Minibinder design against a bacterial glutathione S-transferase

Target, bacterial glutathione S-transferase: MKLYSLPLSPYAARVRGAIYAKKLPVEIAAPPSDWRTSTTYRALNPLVRIPVLVLDNGTSIPESGVIVDYLEETHPNPPLLPETAEERAQVRVIVSVADHYVMQEIMPLFFLLDTQDRDDSEIETSFAKLAKGLGHLDRLIDANSYATGGRLTAADIWLTPVRFTLDGLMGFSGRTTLLDDYKAVAGYAKVAQRDPALGRVWQEMTDGLAAMMKSRKA

Starting minibinder: DDDDDDFLERQAAGLVISEFSDDLDDRFRRFLFRFILRLLRGDSPDDLAAFLRSFGRYTPDQKRVLNEILDMRFGGDPSDEEYRRLKAVVEEQ

The predicted pose of the binder on its target:
Amino acid sequence: MKLYSLPLSPYAARVRGAIYAKKLPVEIAAPPSDWRTSTTYRALNPLVRIPVLVLDNGTSIPESGVIVDYLEETHPNPPLLPETAEERAQVRVIVSVADHYVMQEIMPLFFLLDTQDRDDSEIETSFAKLAKGLGHLDRLIDANSYATGGRLTAADIWLTPVRFTLDGLMGFSGRTTLLDDYKAVAGYAKVAQRDPALGRVWQEMTDGLAAMMKSRKA
Amino acid sequence: DDDDDDFLERQAAGLVISEFSDDLDDRFRRFLFRFILRLLRGDSPDDLAAFLRSFGRYTPDQKRVLNEILDMRFGGDPSDEEYRRLKAVVEEQ
Repeated sequence: MKLYSLPLSPYAARVRGAIYAKKLPVEIAAPPSDWRTSTTYRALNPLVRIPVLVLDNGTSIPESGVIVDYLEETHPNPPLLPETAEERAQVRVIVSVADHYVMQEIMPLFFLLDTQDRDDSEIETSFAKLAKGLGHLDRLIDANSYATGGRLTAADIWLTPVRFTLDGLMGFSGRTTLLDDYKAVAGYAKVAQRDPALGRVWQEMTDGLAAMMKSRKA
Repeated sequence: DDDDDDFLERQAAGLVISEFSDDLDDRFRRFLFRFILRLLRGDSPDDLAAFLRSFGRYTPDQKRVLNEILDMRFGGDPSDEEYRRLKAVVEEQ
């Protein structure tokens, strides 16, 4: 199997986390440099996005959440979901909040803060929505430990890239105290870096930053 | 899943700036963000030099930050003509 991935992509990072947690022999490669306009890449993945998992039979699976579900079904050990329906629901709630209430609120802020004629009221409204999501996430996750249940789950797979991206938002926005009221969320950076699988994802995102800085476009 | 070059470049610029955020006023932080984006997008040395001059005078701490960013970009390579040129512009301001 082959995964097309960019190291700094928070969505591709979800799939790399699952691959490393399950110790799967998946080749991880950058897409072609022209992948957004490539007819060859479009034939492989009609969504023209990353990540995409290519199976040995040539079948392509897009969407990070779909890919993680596929890997969980086909390689169930070690599991990313706990044994009981109630525990699985708790993991899935954390995944949903991290994605829909935090990551989806981060993305627009990178563009709103860059606009020439900034609307400070719109920016404050967007940070208020993000603060609500961070509050929900902070109440849902365990402090100084894996997100829930004392072991690596899909909740950690989603939480690691989100937590990394918050560092980028804090630097970009200048809101260096953004996480001061969300101690479990803030402290999760150290938790992720201590885990062999999640820490590898974190290091690859860090190295991807360094590679982007040294890269020159023709 | 919605990764594009514009998001990834903005994220990268924010992560670079986060290494210096305690020392940055808002005007200089926004200038740095734009400078890093221009670097990542492959602006010419002439355009980069003009952009660096557009800020006005730098404080000693601002020069230090700009020199660290240039070192990240060029590996601190004194044989690189673009590196030497941009570094000289920072020192002149």

All structures and binding effects here are computed rather than measured, so experiments could disagree.

1. Compared with the starting design, the binder carrying R10I/R29N shows a large loss of predicted affinity. Isoleucine at position 10 still lies against target F110 and F111, but loses arginine's salt bridge to target D114 and hydrogen bond to the F110 backbone. The shorter N29 gives up a hydrogen bond to the target F172 backbone and contact with S173 and G174. Either edit could be responsible, and both are discarded.

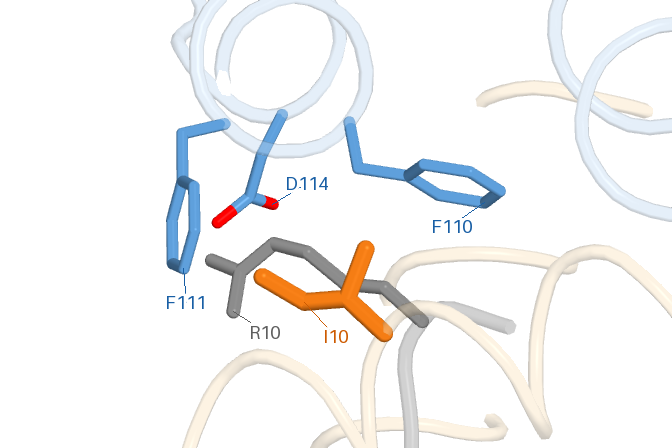
R10I beside target F110, F111 and D114, with the old side chain gray, the new one orange and target residues blue. Throughout, dashed lines are the polar contacts of just the one model drawn; the description keeps to bonds found in a majority of the models.

2. The predicted affinity conferred by D4E/E9N/Q11L exceeds that of the starting design. Binder L11 trades glutamine's hydrogen bond to target T165 for packing against target L8, P10, F110 and T165. Binder N9 loses the salt bridge to target K217, and position 4 remains peripheral. Leucine plausibly suits this largely nonpolar patch, although its effect is not isolated. This variant becomes the running best.

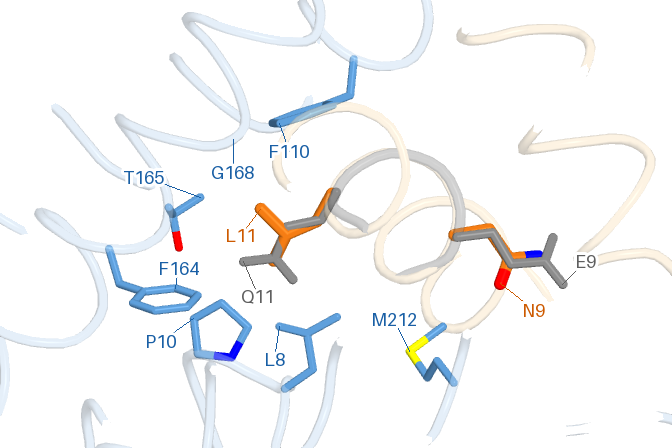
Q11L and E9N with target L8, P10, F110, T165 and M212.

3. In the modelled complex, A12V/S18G is roughly affinity-neutral. Valine extends position 12's contacts from target M212 to L209 and M213, while glycine drops a faint contact with target D167. Binder L11 also loses touch with target P10, so packing may be redistributed rather than improved. Neither edit is kept.

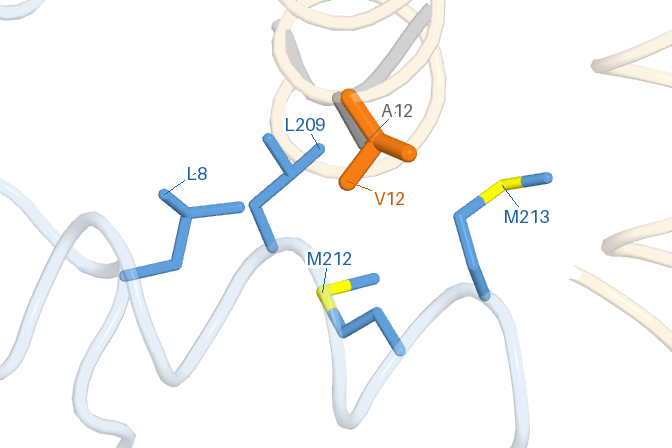
A12V among target L8, L209, M212 and M213.

4. Against the running best, the binder carrying L15Q/M72E shows a large drop in predicted affinity. The neighbours stay the same: target F164, D167, G168 and L209 for position 15, and target M213 for position 72. The likely trouble is that polar groups must shed water to occupy these formerly hydrophobic contacts, with little in return. The variant is dropped.

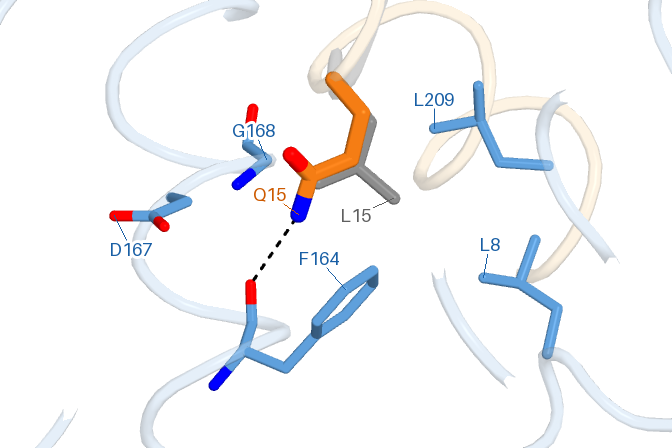
L15Q beside target F164, D167, G168 and L209.

5. The computed affinity of R29K/F33Y/R34Q falls far below that of the running best, which stands. Binder K29 loses arginine's hydrogen bonds to the backbone of target F172 and S173. Binder Y33 adds a hydroxyl while staying against target D114 and F172, and Q34 replaces a salt bridge to D114 with a hydrogen bond. Together with variant 1, this suggests that binder R29 matters, though neither variant tests it alone.

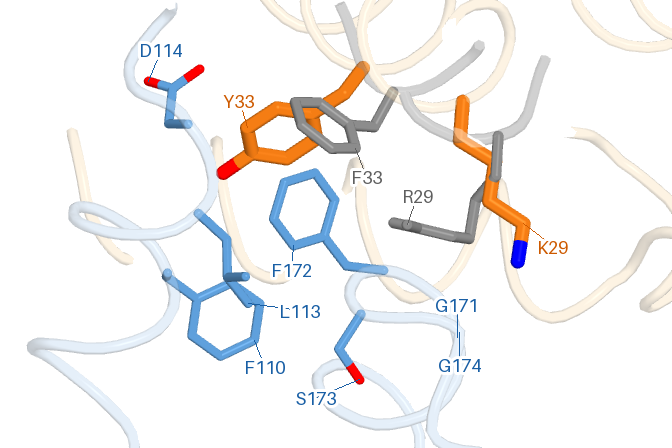
F33Y and R29K near target D114, F172, S173 and G174.

6. L37V/I69L is predicted to reduce affinity and is not kept. The shorter V37 loses a glancing contact with target D114, while position 69 only brushes target M213 with either side chain. These small differences do not explain the loss.

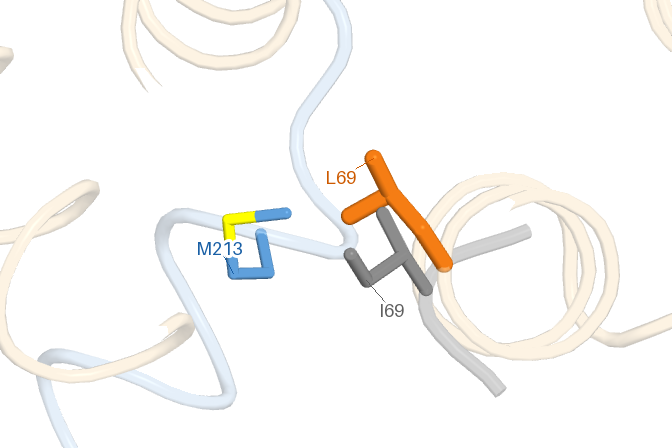
I69L next to target M213.

7. Relative to the running best, the binder carrying N9D/V16Y/M72Q shows a large loss of modelled affinity. Binder Y16 keeps target M213 but loses L209, Q72 leaves M213, and binder D9 stays marginal. Binder R10 and A13 also lose contact with target F172. A bulky ring at 16 may disturb the fit, or a polar residue at 72 may be costly, as is also possible in variant 4. All three edits are discarded.

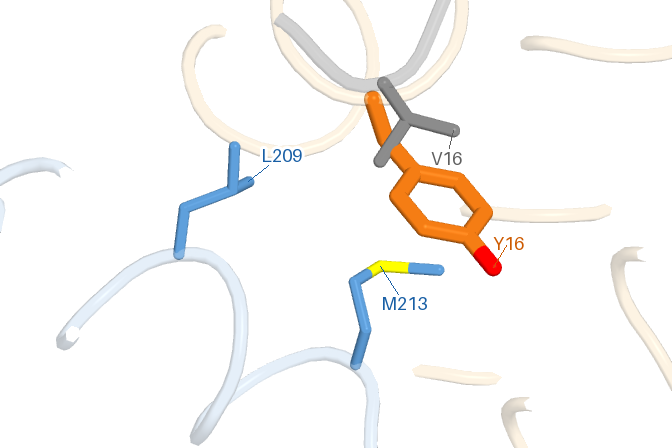
V16Y with target L209 and M213.

8. The affinity expected from E19Q/F33I exceeds that of the running best. Binder I33 stays against target F172 but no longer meets D114, while position 19 only grazes target L209 before and after. A smaller hydrophobe may preserve useful packing without crowding the target's carboxylate, though removing the charge at 19 could also contribute. Both edits join D4E/E9N/Q11L in the running best.

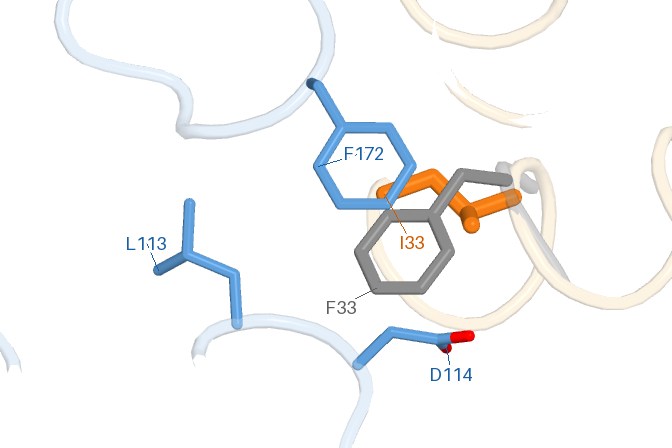
F33I beside target L113, D114 and F172.

9. In the modelled complex, I36L/F74Y is about affinity-neutral and is not adopted. Position 36 still rests on target M213, and position 74 on target R216. Swapping aliphatic for aliphatic and aromatic for aromatic appears to preserve what each contact needs.

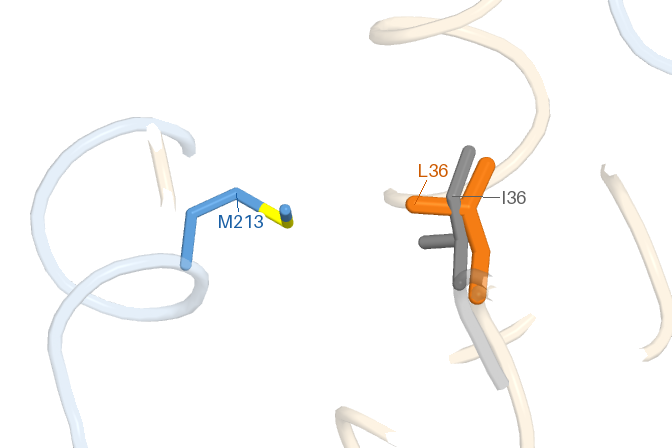
I36L next to target M213.

10. Compared with the running best, the binder carrying D26E/K87R shows essentially no change in predicted affinity. The longer E26 forms a new salt bridge with target R118, while position 87 stays out of the interface. Salt bridges often yield little because both charges are already well solvated, which may apply here. The running best is unchanged.

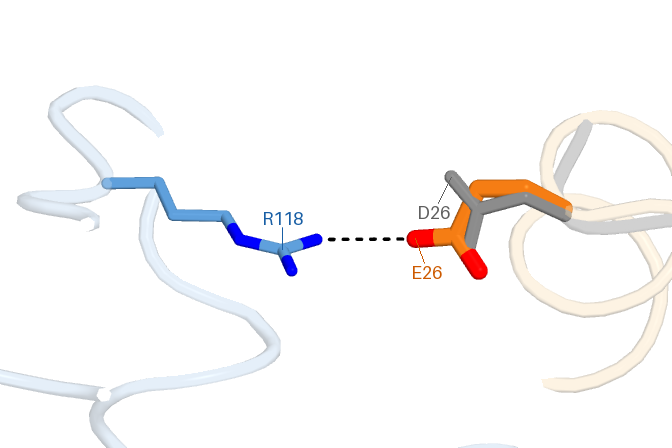
D26E with target R118.

11. The predicted affinity of D3E/S18G/I36L about equals that of the running best, so the edits are left out. Binder E3 and G18 only skim target F111 and G171, respectively, and L36 keeps its contact with target M213. This agrees with variants 3 and 9, where S18G and I36L also seem tolerated.

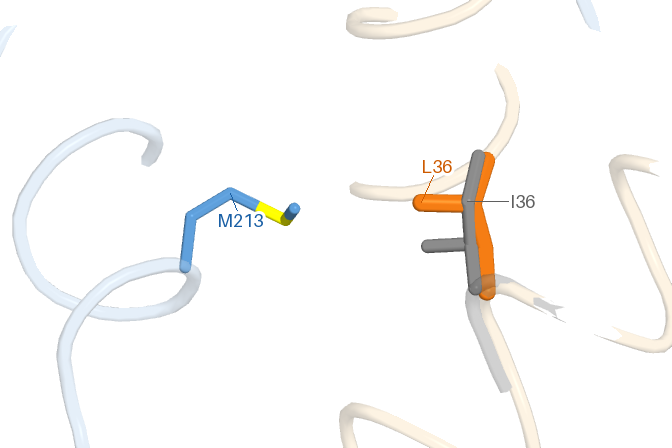
I36L beside target M213.

12. D3E/E91A is computed to be roughly affinity-neutral and is not carried forward. Either acid at position 3 hardly reaches target F111, and position 91 has no lasting target contact, so there is probably little to gain or lose.

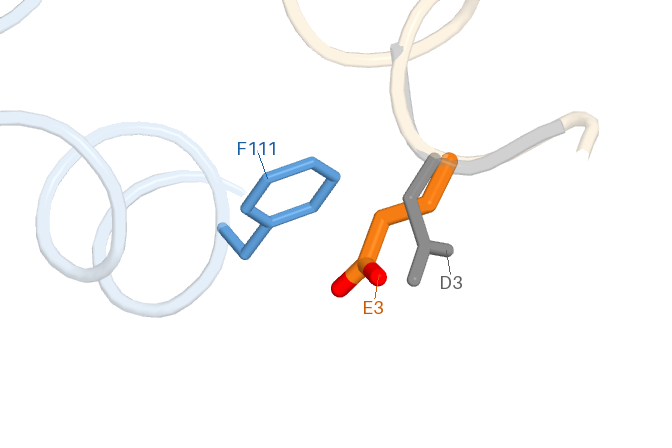
D3E near target F111.

13. Against the running best, the binder carrying N9Q/R41E/S54T shows little change in expected affinity. Binder Q9 makes fuller contact with target M212, but E41 forms no salt bridge with nearby target K217, and T54 stays out of contact. Binder R10 loses its hydrogen bond to the target F110 backbone. These effects may be small or may cancel, and the edits are not kept.

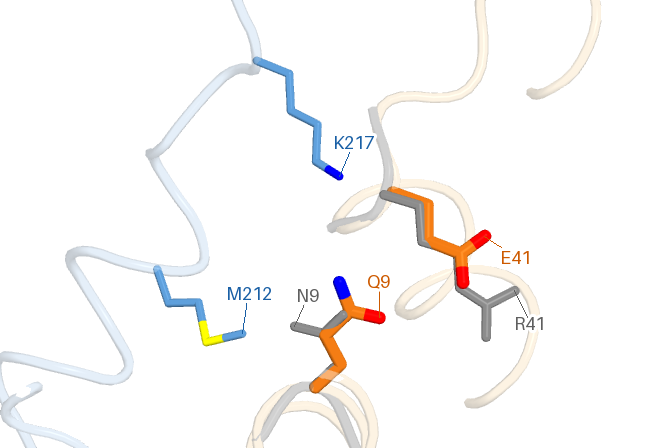
N9Q and R41E with target M212 and K217.

14. The modelled affinity of F7W/V16E/R73L trails that of the running best, which stands. Binder W7 gains target T165 but loses M103, and E16 shifts from target M213 to L209, bringing a charge to a nonpolar surface. Binder L73 packs against target L209 and M213 but cannot replace arginine's hydrogen bonds to the M213 and S215 backbone. Any of the three edits could account for the loss.

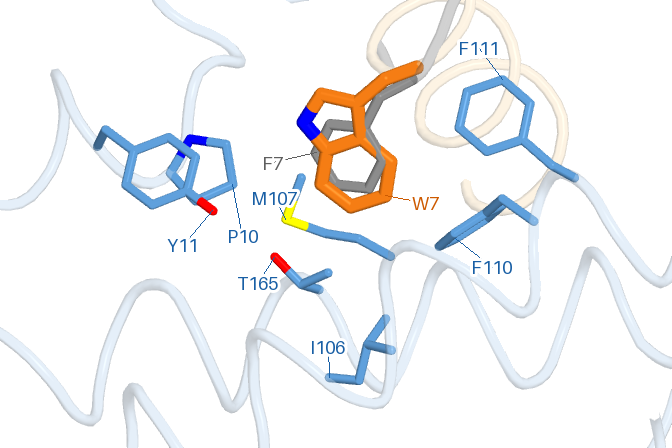
F7W among target P10, M107, F110, F111 and T165.

15. In the predicted complex, R10D/I33V/R41K is about affinity-neutral and is not retained. Binder D10 loses the hydrogen bond to target F110 and puts a like charge near target D114 in place of a salt bridge, yet still touches F110 and F172. Binder V33 keeps target F172, and K41 loses a faint contact with target K217. Unless the other edits compensate, R10's polar contacts are dispensable, pointing to R29N as the likelier cause of the loss in variant 1.

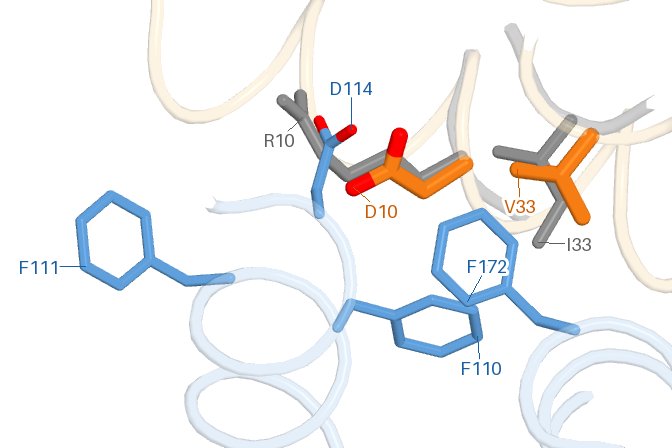
R10D and I33V with target F110, F111, D114 and F172.

16. Compared with the running best, the binder carrying D6E/D23L shows about the same predicted affinity. Binder E6 stays against target F111, and loop position 23 remains off the interface. A new salt bridge between binder E4 and target R36 brings no evident benefit, echoing variant 10. Neither edit is kept.

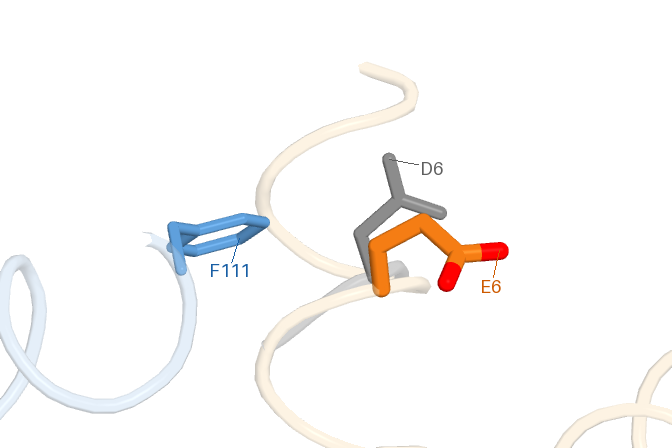
D6E beside target F111.

The overall best is variant 8, which carries D4E/E9N/Q11L/E19Q/F33I and is predicted to bind far better than the start, with a confidently modelled interface.

Final sequence: DDDEDDFLNRLAAGLVISQFSDDLDDRFRRFLIRFILRLLRGDSPDDLAAFLRSFGRYTPDQKRVLNEILDMRFGGDPSDEEYRRLKAVVEEQ

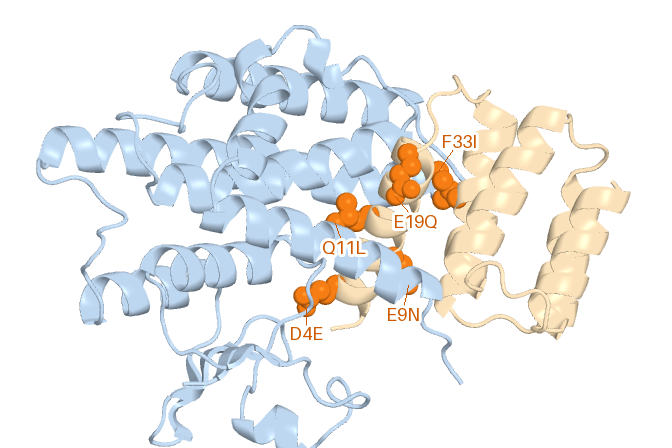
The final complex, with the target pale blue, the binder pale orange and side chains that differ from the start as orange spheres.

The predictions favor a hydrophobic face on the binder's first helix. Binder F7 sits among target P10, M103, M107, F110 and F111, binder L11 against target L8, P10 and T165, and binder L15 against target F164 and L209. Binder V16, I36, L40 and M72 gather around target M213, with leucine also tolerated at 36. Against target F172, a compact aliphatic residue such as isoleucine or valine appears to suit position 33.

The polar contacts that seem most worth keeping are arginines reaching the target's backbone: binder R29 to F172, and binder R73 to M213 and S215. Salt bridges also join binder D5 to target R36 and binder D80 and E82 to target R216, but these are untested, and adding others brings no predicted gain.

The predictions disfavor variants with polar residues at 15 or 72, bulky or charged residues at 16, or replacements for R29 or R73, as well as the L37V/I69L pair. Because every variant combines edits, each of these positional preferences remains an inference.